The target was SycN, a type III secretion chaperone from Gammaproteobacteria.

Target sequence: MSVGNQVLAEFGHSMGMGDLTWPDSGVVVLEFESRGELYLEDRDDALLVYLVRNIDTRGGTLNLLKNALQLCHYRQVLPYVVQVGLRGESSLVFLIRLPANEANLPELERVLDTLTNLHDRVRVE

Starting nanobody (VHH), numbered sequentially along the chain: QVQLVESGGGLAKPGGSLRLSCVATGTKVNVYNAGWYRQAPGKDRELVAEINIDGEANYADSVKGRFTISRDDAKNAVYLQMSDLKSEDTAVYYCNIFVRRQRGGTLRVKIYWGQGTRVTVSS

Predicted starting complex, target first:
Amino acid sequence: MSVGNQVLAEFGHSMGMGDLTWPDSGVVVLEFESRGELYLEDRDDALLVYLVRNIDTRGGTLNLLKNALQLCHYRQVLPYVVQVGLRGESSLVFLIRLPANEANLPELERVLDTLTNLHDRVRVE
Amino acid sequence: QVQLVESGGGLAKPGGSLRLSCVATGTKVNVYNAGWYRQAPGKDRELVAEINIDGEANYADSVKGRFTISRDDAKNAVYLQMSDLKSEDTAVYYCNIFVRRQRGGTLRVKIYWGQGTRVTVSS
């Protein structure tokens, strides 16, 4: 377990979800009303944190995807290295990989805010 | 499918009391954590009270000593007893309930929100 139950429990409490513990799969999904679905995936040396939102594929989809790519361009000043992807036809994903020794509550909160802001900016830009 | 039914809102005078109820209905409802939030016109939604599975409650400073959150797991219900109401308590009140499910070894937590019940405190 690269990230212990303590950090996950603290994060769950900070989000109003109570004490969370890692299941056997190492994957926790938190469904938020406005932010989307937050995935926390435990890997031996890292924590994968990714936020997924469905996008409307009717009209303007190309521009939305172009904006997503531009927000993650290597010349952007971001506090994290962010991967962007499309899951299936309509699930936009922003992912940040945290090394195990950097996964603590303040860092998770900053990561969640970063991912949320990226999703929000894709829709505005 | 989980549905939340909120009730107990309405008009109250300063110093009065109201009791809000939030009942979760649906197949195999296992309420984990629950809370009450409120949103006044032109303001952000704010936490009022929350209660965990062990019955431990937390309150916003503005309501401590006046409001009490409680739960009845046999009825899948969450309550907010509001006493000594003030005009500043006027808002739409929303309950939320967290439901845990574990499928295929993945833990999924889903938040359910009520549609809101209006509380108006005025002389």

All structures and binding effects described here were predicted by a model, and none was measured in an experiment.

V109->H ranked lower than the starting design, which served as the baseline. In the binder's CDR3, V109 had made backbone-to-backbone hydrogen bonds with target strand residues V29 and E31, while its side chain rested against target L30. With histidine there, the binder could not be placed reliably on the target. A larger, polar ring probably fitted poorly where a small hydrophobic residue had supported strand pairing.

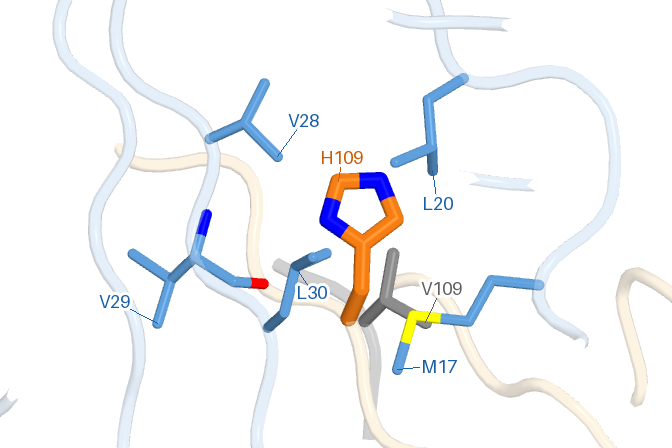
V109->H near target M17, L20, V28, V29 and L30, with the old side chain in gray, the new one in orange and target residues in blue. Only one of the repeated predictions is pictured each time, with dashes for its possible hydrogen bonds; the text goes by what most predictions agree on, which may be fewer bonds.

The double mutant R108->Y + I111->A ranked higher and became the baseline. In CDR3, R108 had lain against target V29 and E31 and formed salt bridges with E31 and E37, whereas tyrosine kept only the V29 contact. Binder I111 had packed against target M17 and F32, and alanine merely grazed target E31. The salt bridges were evidently dispensable in this combination, perhaps because an aromatic ring covered the hydrophobic V29 well. Since the substitutions came together, neither could be credited alone.

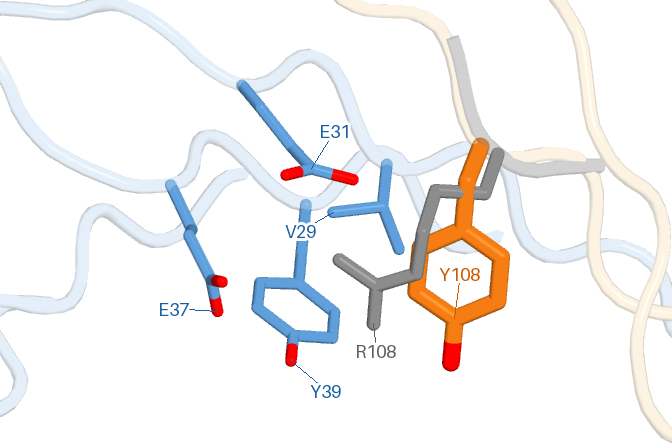
R108->Y with target V29, E31, E37 and Y39.

K110->R left the ranking about where it was, and lysine stayed. Either side chain at this CDR3 position lay against target E31, so exchanging one long, positively charged residue for another brought no apparent new interaction.

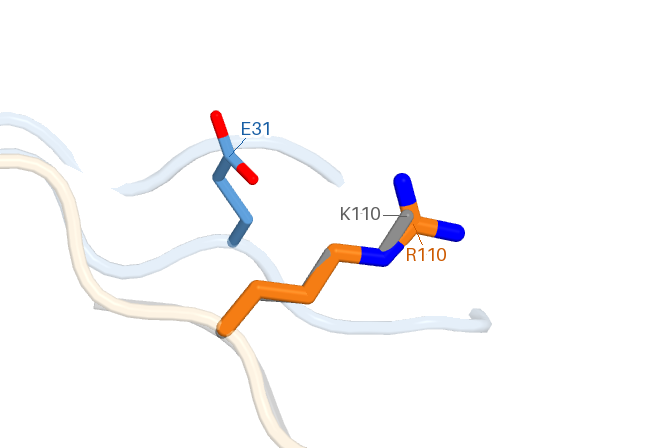
K110->R beside target E31.

With Y108->K, the design ranked far lower than the baseline. The tyrosine had covered target V29, and the lysine mutant gave no dependable model of the complex. Restoring a positive charge near target E31 and E37 therefore did not make up for losing the ring. A flexible lysine may have offered too little hydrophobic surface to hold this part of CDR3 against the target strand.

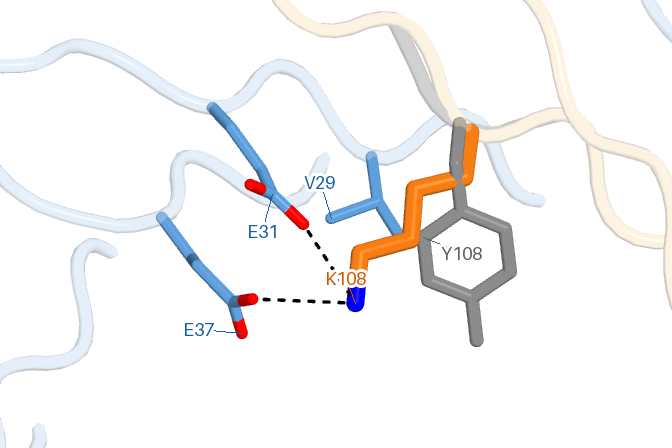
Y108->K with target V29, E31 and E37.

Y108->I also ranked lower, and the baseline kept its tyrosine. No trustworthy binding arrangement emerged, so it was unclear whether isoleucine could take over the contact with target V29. Isoleucine is hydrophobic and favors strands, which suggested that those properties were not enough here and that the reach or flat face of the ring mattered.

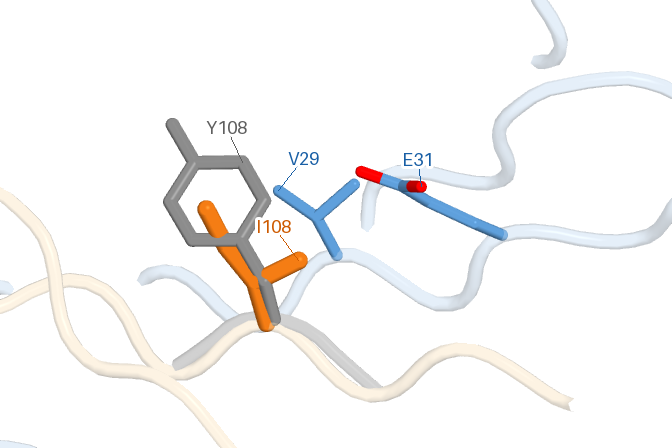
Y108->I next to target V29 and E31.

The T106->Y mutant ranked about level with the baseline and was not kept. T106 in CDR3 had hydrogen-bonded to target S25 and touched V27, while tyrosine spread across target S25, V27, V29 and Y39 without that bond. Elsewhere, binder Y32 gained contact with target D19 and binder Y108 with target E31, but binder G105 lost its backbone pairing with target S25. The broader packing and the lost hydrogen bonds may have offset each other.

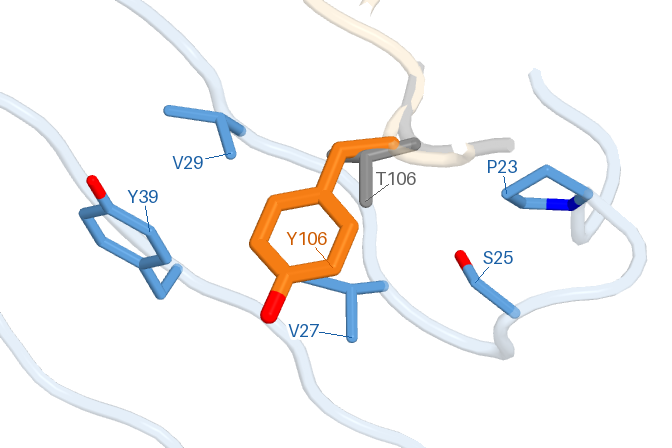
T106->Y among target P23, S25, V27, V29 and Y39.

F98->V ranked far higher and was carried forward into the baseline. Near the start of CDR3, phenylalanine had pressed against target loop residues G16 and M17, and valine touched only M17. New contacts appeared around it: binder N96 hydrogen-bonded to the backbone of target G16, binder V109 reached target L20, and binder A111 met target M17. Binder Y32 gave up its hydrogen bond to the backbone of target D19. A plausible reading was that the bulky ring had held the target loop away, and that valine let neighboring residues settle closer while still giving the methionine a hydrophobic partner.

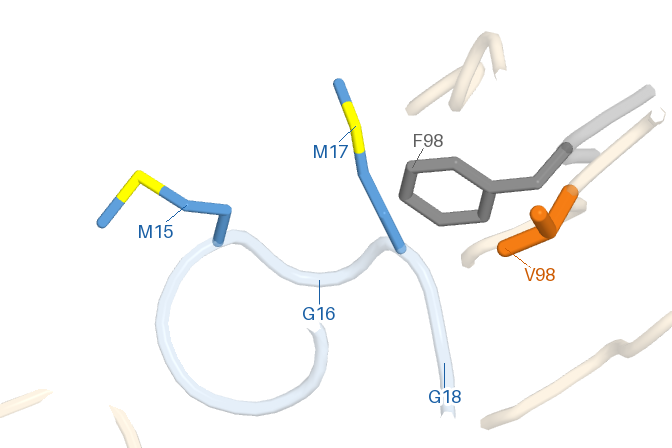
F98->V with target M15, G16, M17 and G18.

T106->S made no appreciable difference to the ranking, so threonine remained. Serine preserved both the hydrogen bond to target S25 and the contact with target V27, suggesting that the threonine methyl group contributed little.

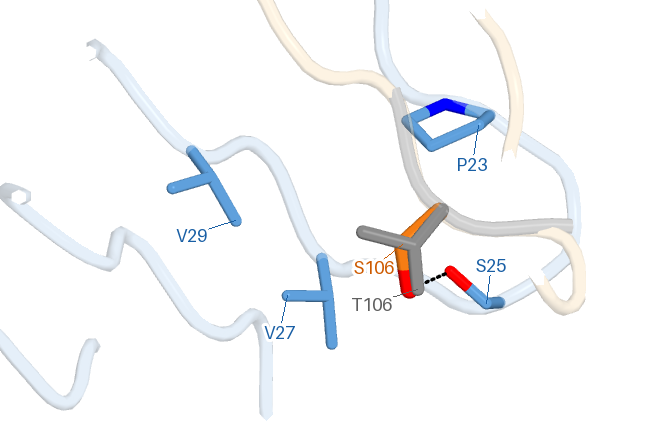
T106->S near target P23, S25, V27 and V29.

D54->G, in CDR2, ranked about the same as the baseline and was set aside. Neither aspartate nor glycine made lasting contact with the target, consistent with a position outside the interface where removing a charge mattered little.

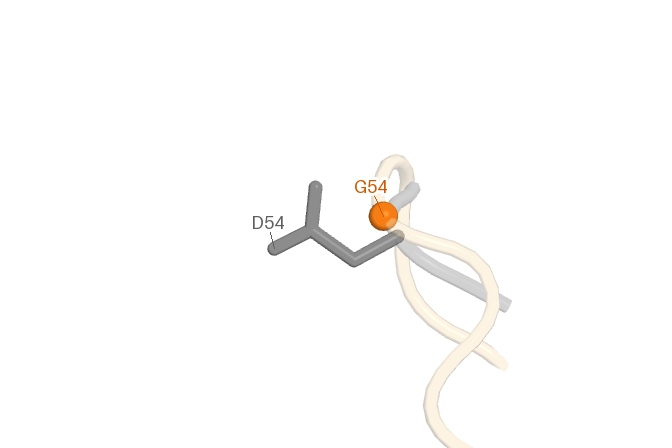
D54->G, with no target residue close enough to be drawn.

After L107->Q the ranking was essentially unchanged, and leucine was retained. This CDR3 leucine had packed against target P23 and V28 while its backbone paired with target V27 and V29. Glutamine kept the pairing and the P23 contact but no longer reached V28. Hydrogen bonds were also lost from binder R100 to the target D19 backbone, and from binder T106 and the G105 backbone to target S25. The contacts did not explain why these losses cost so little, although the surviving strand pairing may have been what counted most.

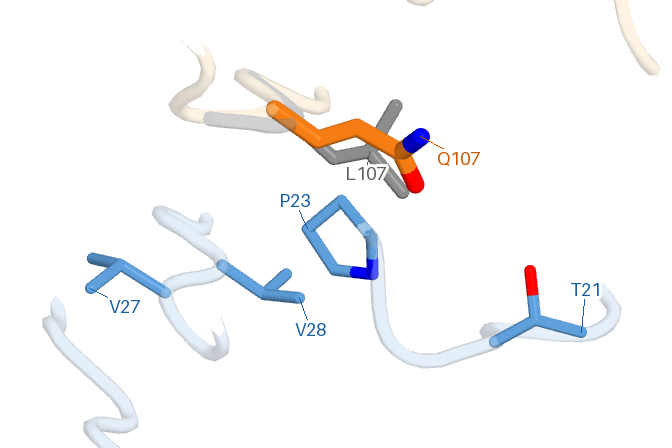
L107->Q with target T21, P23, V27 and V28.

R100->E moved the design higher in the ranking and gave a new baseline. The CDR3 arginine had donated a hydrogen bond to the backbone of target D19, whereas glutamate had no persistent target contact. The gains lay elsewhere. Binder Y32 in CDR1 recovered its hydrogen bond to the D19 backbone and settled against target L20, and binder K110 formed a salt bridge with target E33. Removing arginine may have freed that stretch of target loop for Y32. Whether the negative charge itself helped could not be told from this mutant.

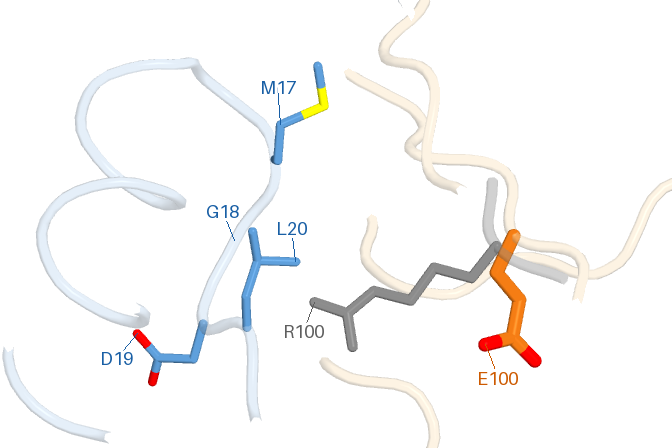
R100->E with target M17, G18, D19 and L20.

Together, T106->S + K110->R ranked on a par with the baseline, and neither was adopted. Serine again kept threonine's contacts with target S25 and V27. Arginine stayed against target E31 but lacked the salt bridge that lysine had made to target E33, and binder G105 lost its backbone pairing with target S25. Neither lost interaction appeared essential.

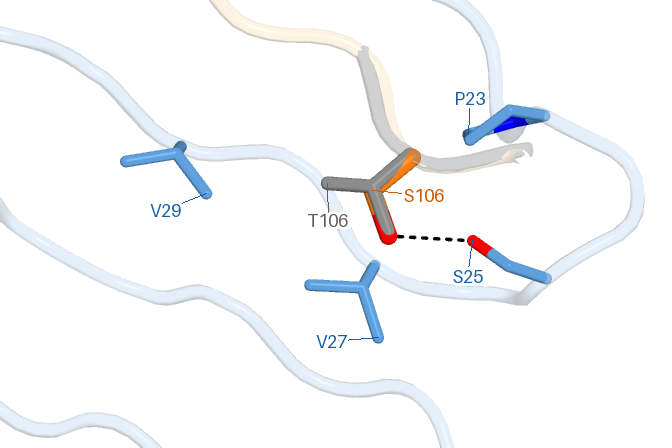
T106->S, from the double mutant, with target P23, S25, V27 and V29.

T106->S alone, now on the baseline carrying E100, again ranked neither higher nor lower and was not kept. The hydrogen bond to target S25 and the packing against target V27 persisted, while the backbone pairing between binder G105 and target S25 dropped out. This pointed to some tolerance at that end of the paired CDR3 segment.

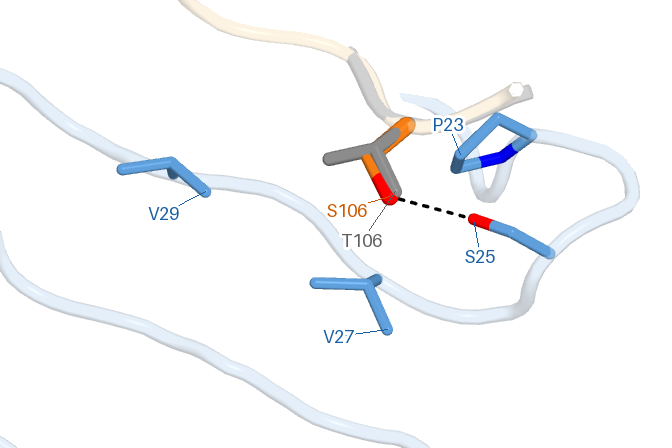
T106->S as a single substitution, with target P23, S25, V27 and V29.

L107->W produced no clear shift in rank, leaving the baseline as it was. In this baseline the leucine side chain touched only target P23. Tryptophan reached target L20, P23 and V28 and maintained the backbone bonds to V27 and V29, and binder Y108 gained contact with target E31. In exchange, binder G105 lost its backbone pairing with target S25, and binder T106 came away from both S25 and V27. The large ring seemed to gain packing at its neighbors' expense.

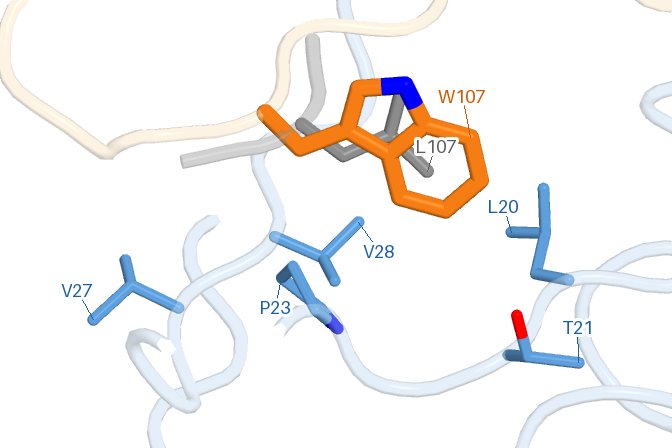
L107->W among target L20, T21, P23, V27 and V28.

The mutant E56->T + K110->R ranked alongside the baseline and was not carried forward. Position 56 in CDR2 had no stable target contact with either residue. Arginine at 110 again lay against target E31 without bridging to E33, further suggesting that this salt bridge was a minor contributor.

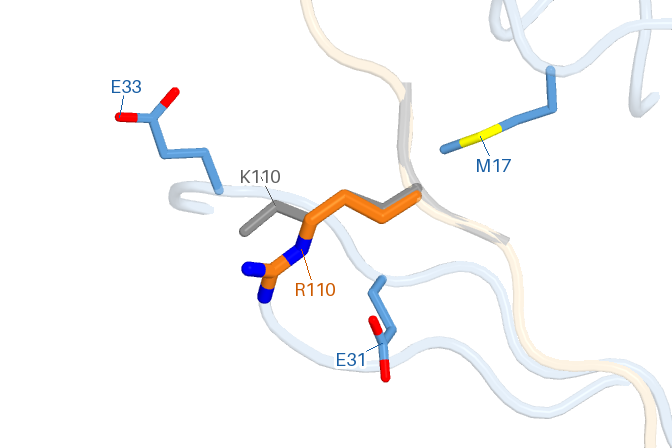
K110->R with target M17, E31 and E33.

N33->L + K110->H ranked lower, so both substitutions were dropped. N33 in CDR1 had sat against target G18, which leucine only brushed. Histidine at 110 kept the contact with target E31 and added a hydrogen bond to it, but made no salt bridge to E33. Binder Y32 lost both its hydrogen bond to the target D19 backbone and its packing against target L20. Because the arginine mutants had tolerated losing the E33 bridge, disturbance of CDR1 was the likelier cause, though neither substitution was tested alone.

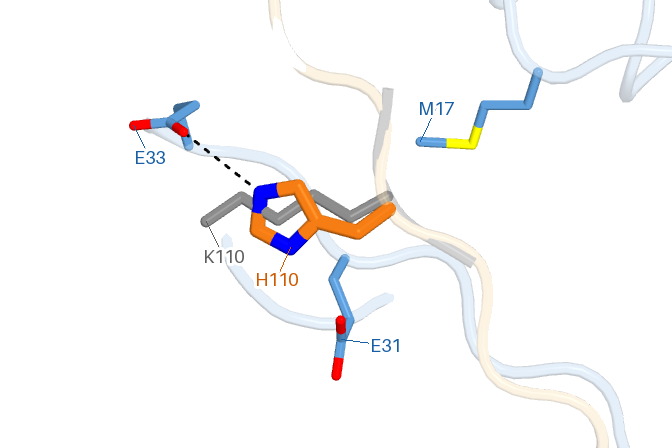
K110->H with target M17, E31 and E33.

N33->D placed lower than the baseline as well, and asparagine stayed. Its packing against target G18 gave way to glancing contacts with G18 and D19. Binder Y32 again lost its hold on target D19 and L20, and the salt bridge from binder K110 to target E33 disappeared. Aspartate is close to asparagine in shape, but it lacks the amide hydrogen-bond donor and may have been repelled by D19. Since the mutant with uncharged leucine showed the same Y32 losses, a broader inference was that the small neutral amide helped seat CDR1 on the target loop.

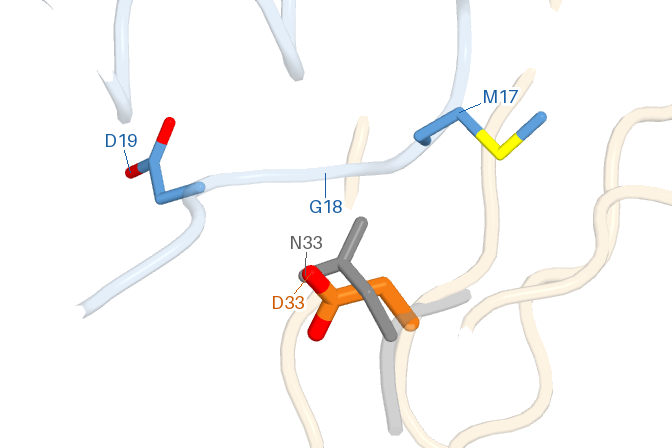
N33->D beside target M17, G18 and D19.

The best design overall carried F98->V + R100->E + R108->Y + I111->A. It ranked far higher than the starting nanobody, and its interface was predicted with confidence.

Final sequence: QVQLVESGGGLAKPGGSLRLSCVATGTKVNVYNAGWYRQAPGKDRELVAEINIDGEANYADSVKGRFTISRDDAKNAVYLQMSDLKSEDTAVYYCNIVVERQRGGTLYVKAYWGQGTRVTVSS

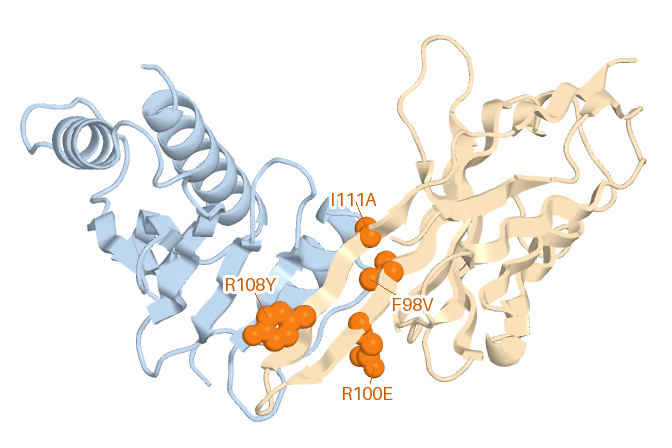
The whole final complex, with the target in pale blue, the binder in pale orange and the side chains that differ from the start as orange spheres.

Against SycN, the predictions favored a CDR3 that ran along the target strand, with the backbones of binder L107 and V109 hydrogen-bonded to target V27, V29 and E31. At binder position 108 they preferred an aromatic tyrosine over target V29 to lysine or isoleucine. At 109 they preferred a compact hydrophobic valine, which ended up against target M17, L20 and L30, to histidine.

The target loop from G16 to L20 formed the other main part of the modelled interface, and it appeared to need room. The predictions favored valine over phenylalanine at binder 98, where it shared target M17 with binder A111 while binder N96 bonded to the target G16 backbone. They also favored glutamate over arginine at binder 100 and a small neutral asparagine at 33, an arrangement in which binder Y32 held target D19 and L20.

Polar contacts completed the interface, from binder E50 to target H13, binder R101 to target E31 and binder K110 to target E33. Binder E50 and R101 were never varied, and the E33 bridge seemed optional. Binder positions 106 and 107 accepted quite different side chains without benefit, even when packing increased, and substitutions at 54 and 56 offered no evident gain. For predicted binding, the things to avoid were losing the ring at binder 108, placing a larger polar residue at 109, crowding the target loop from 98 or 100, and making CDR1 substitutions that loosened Y32.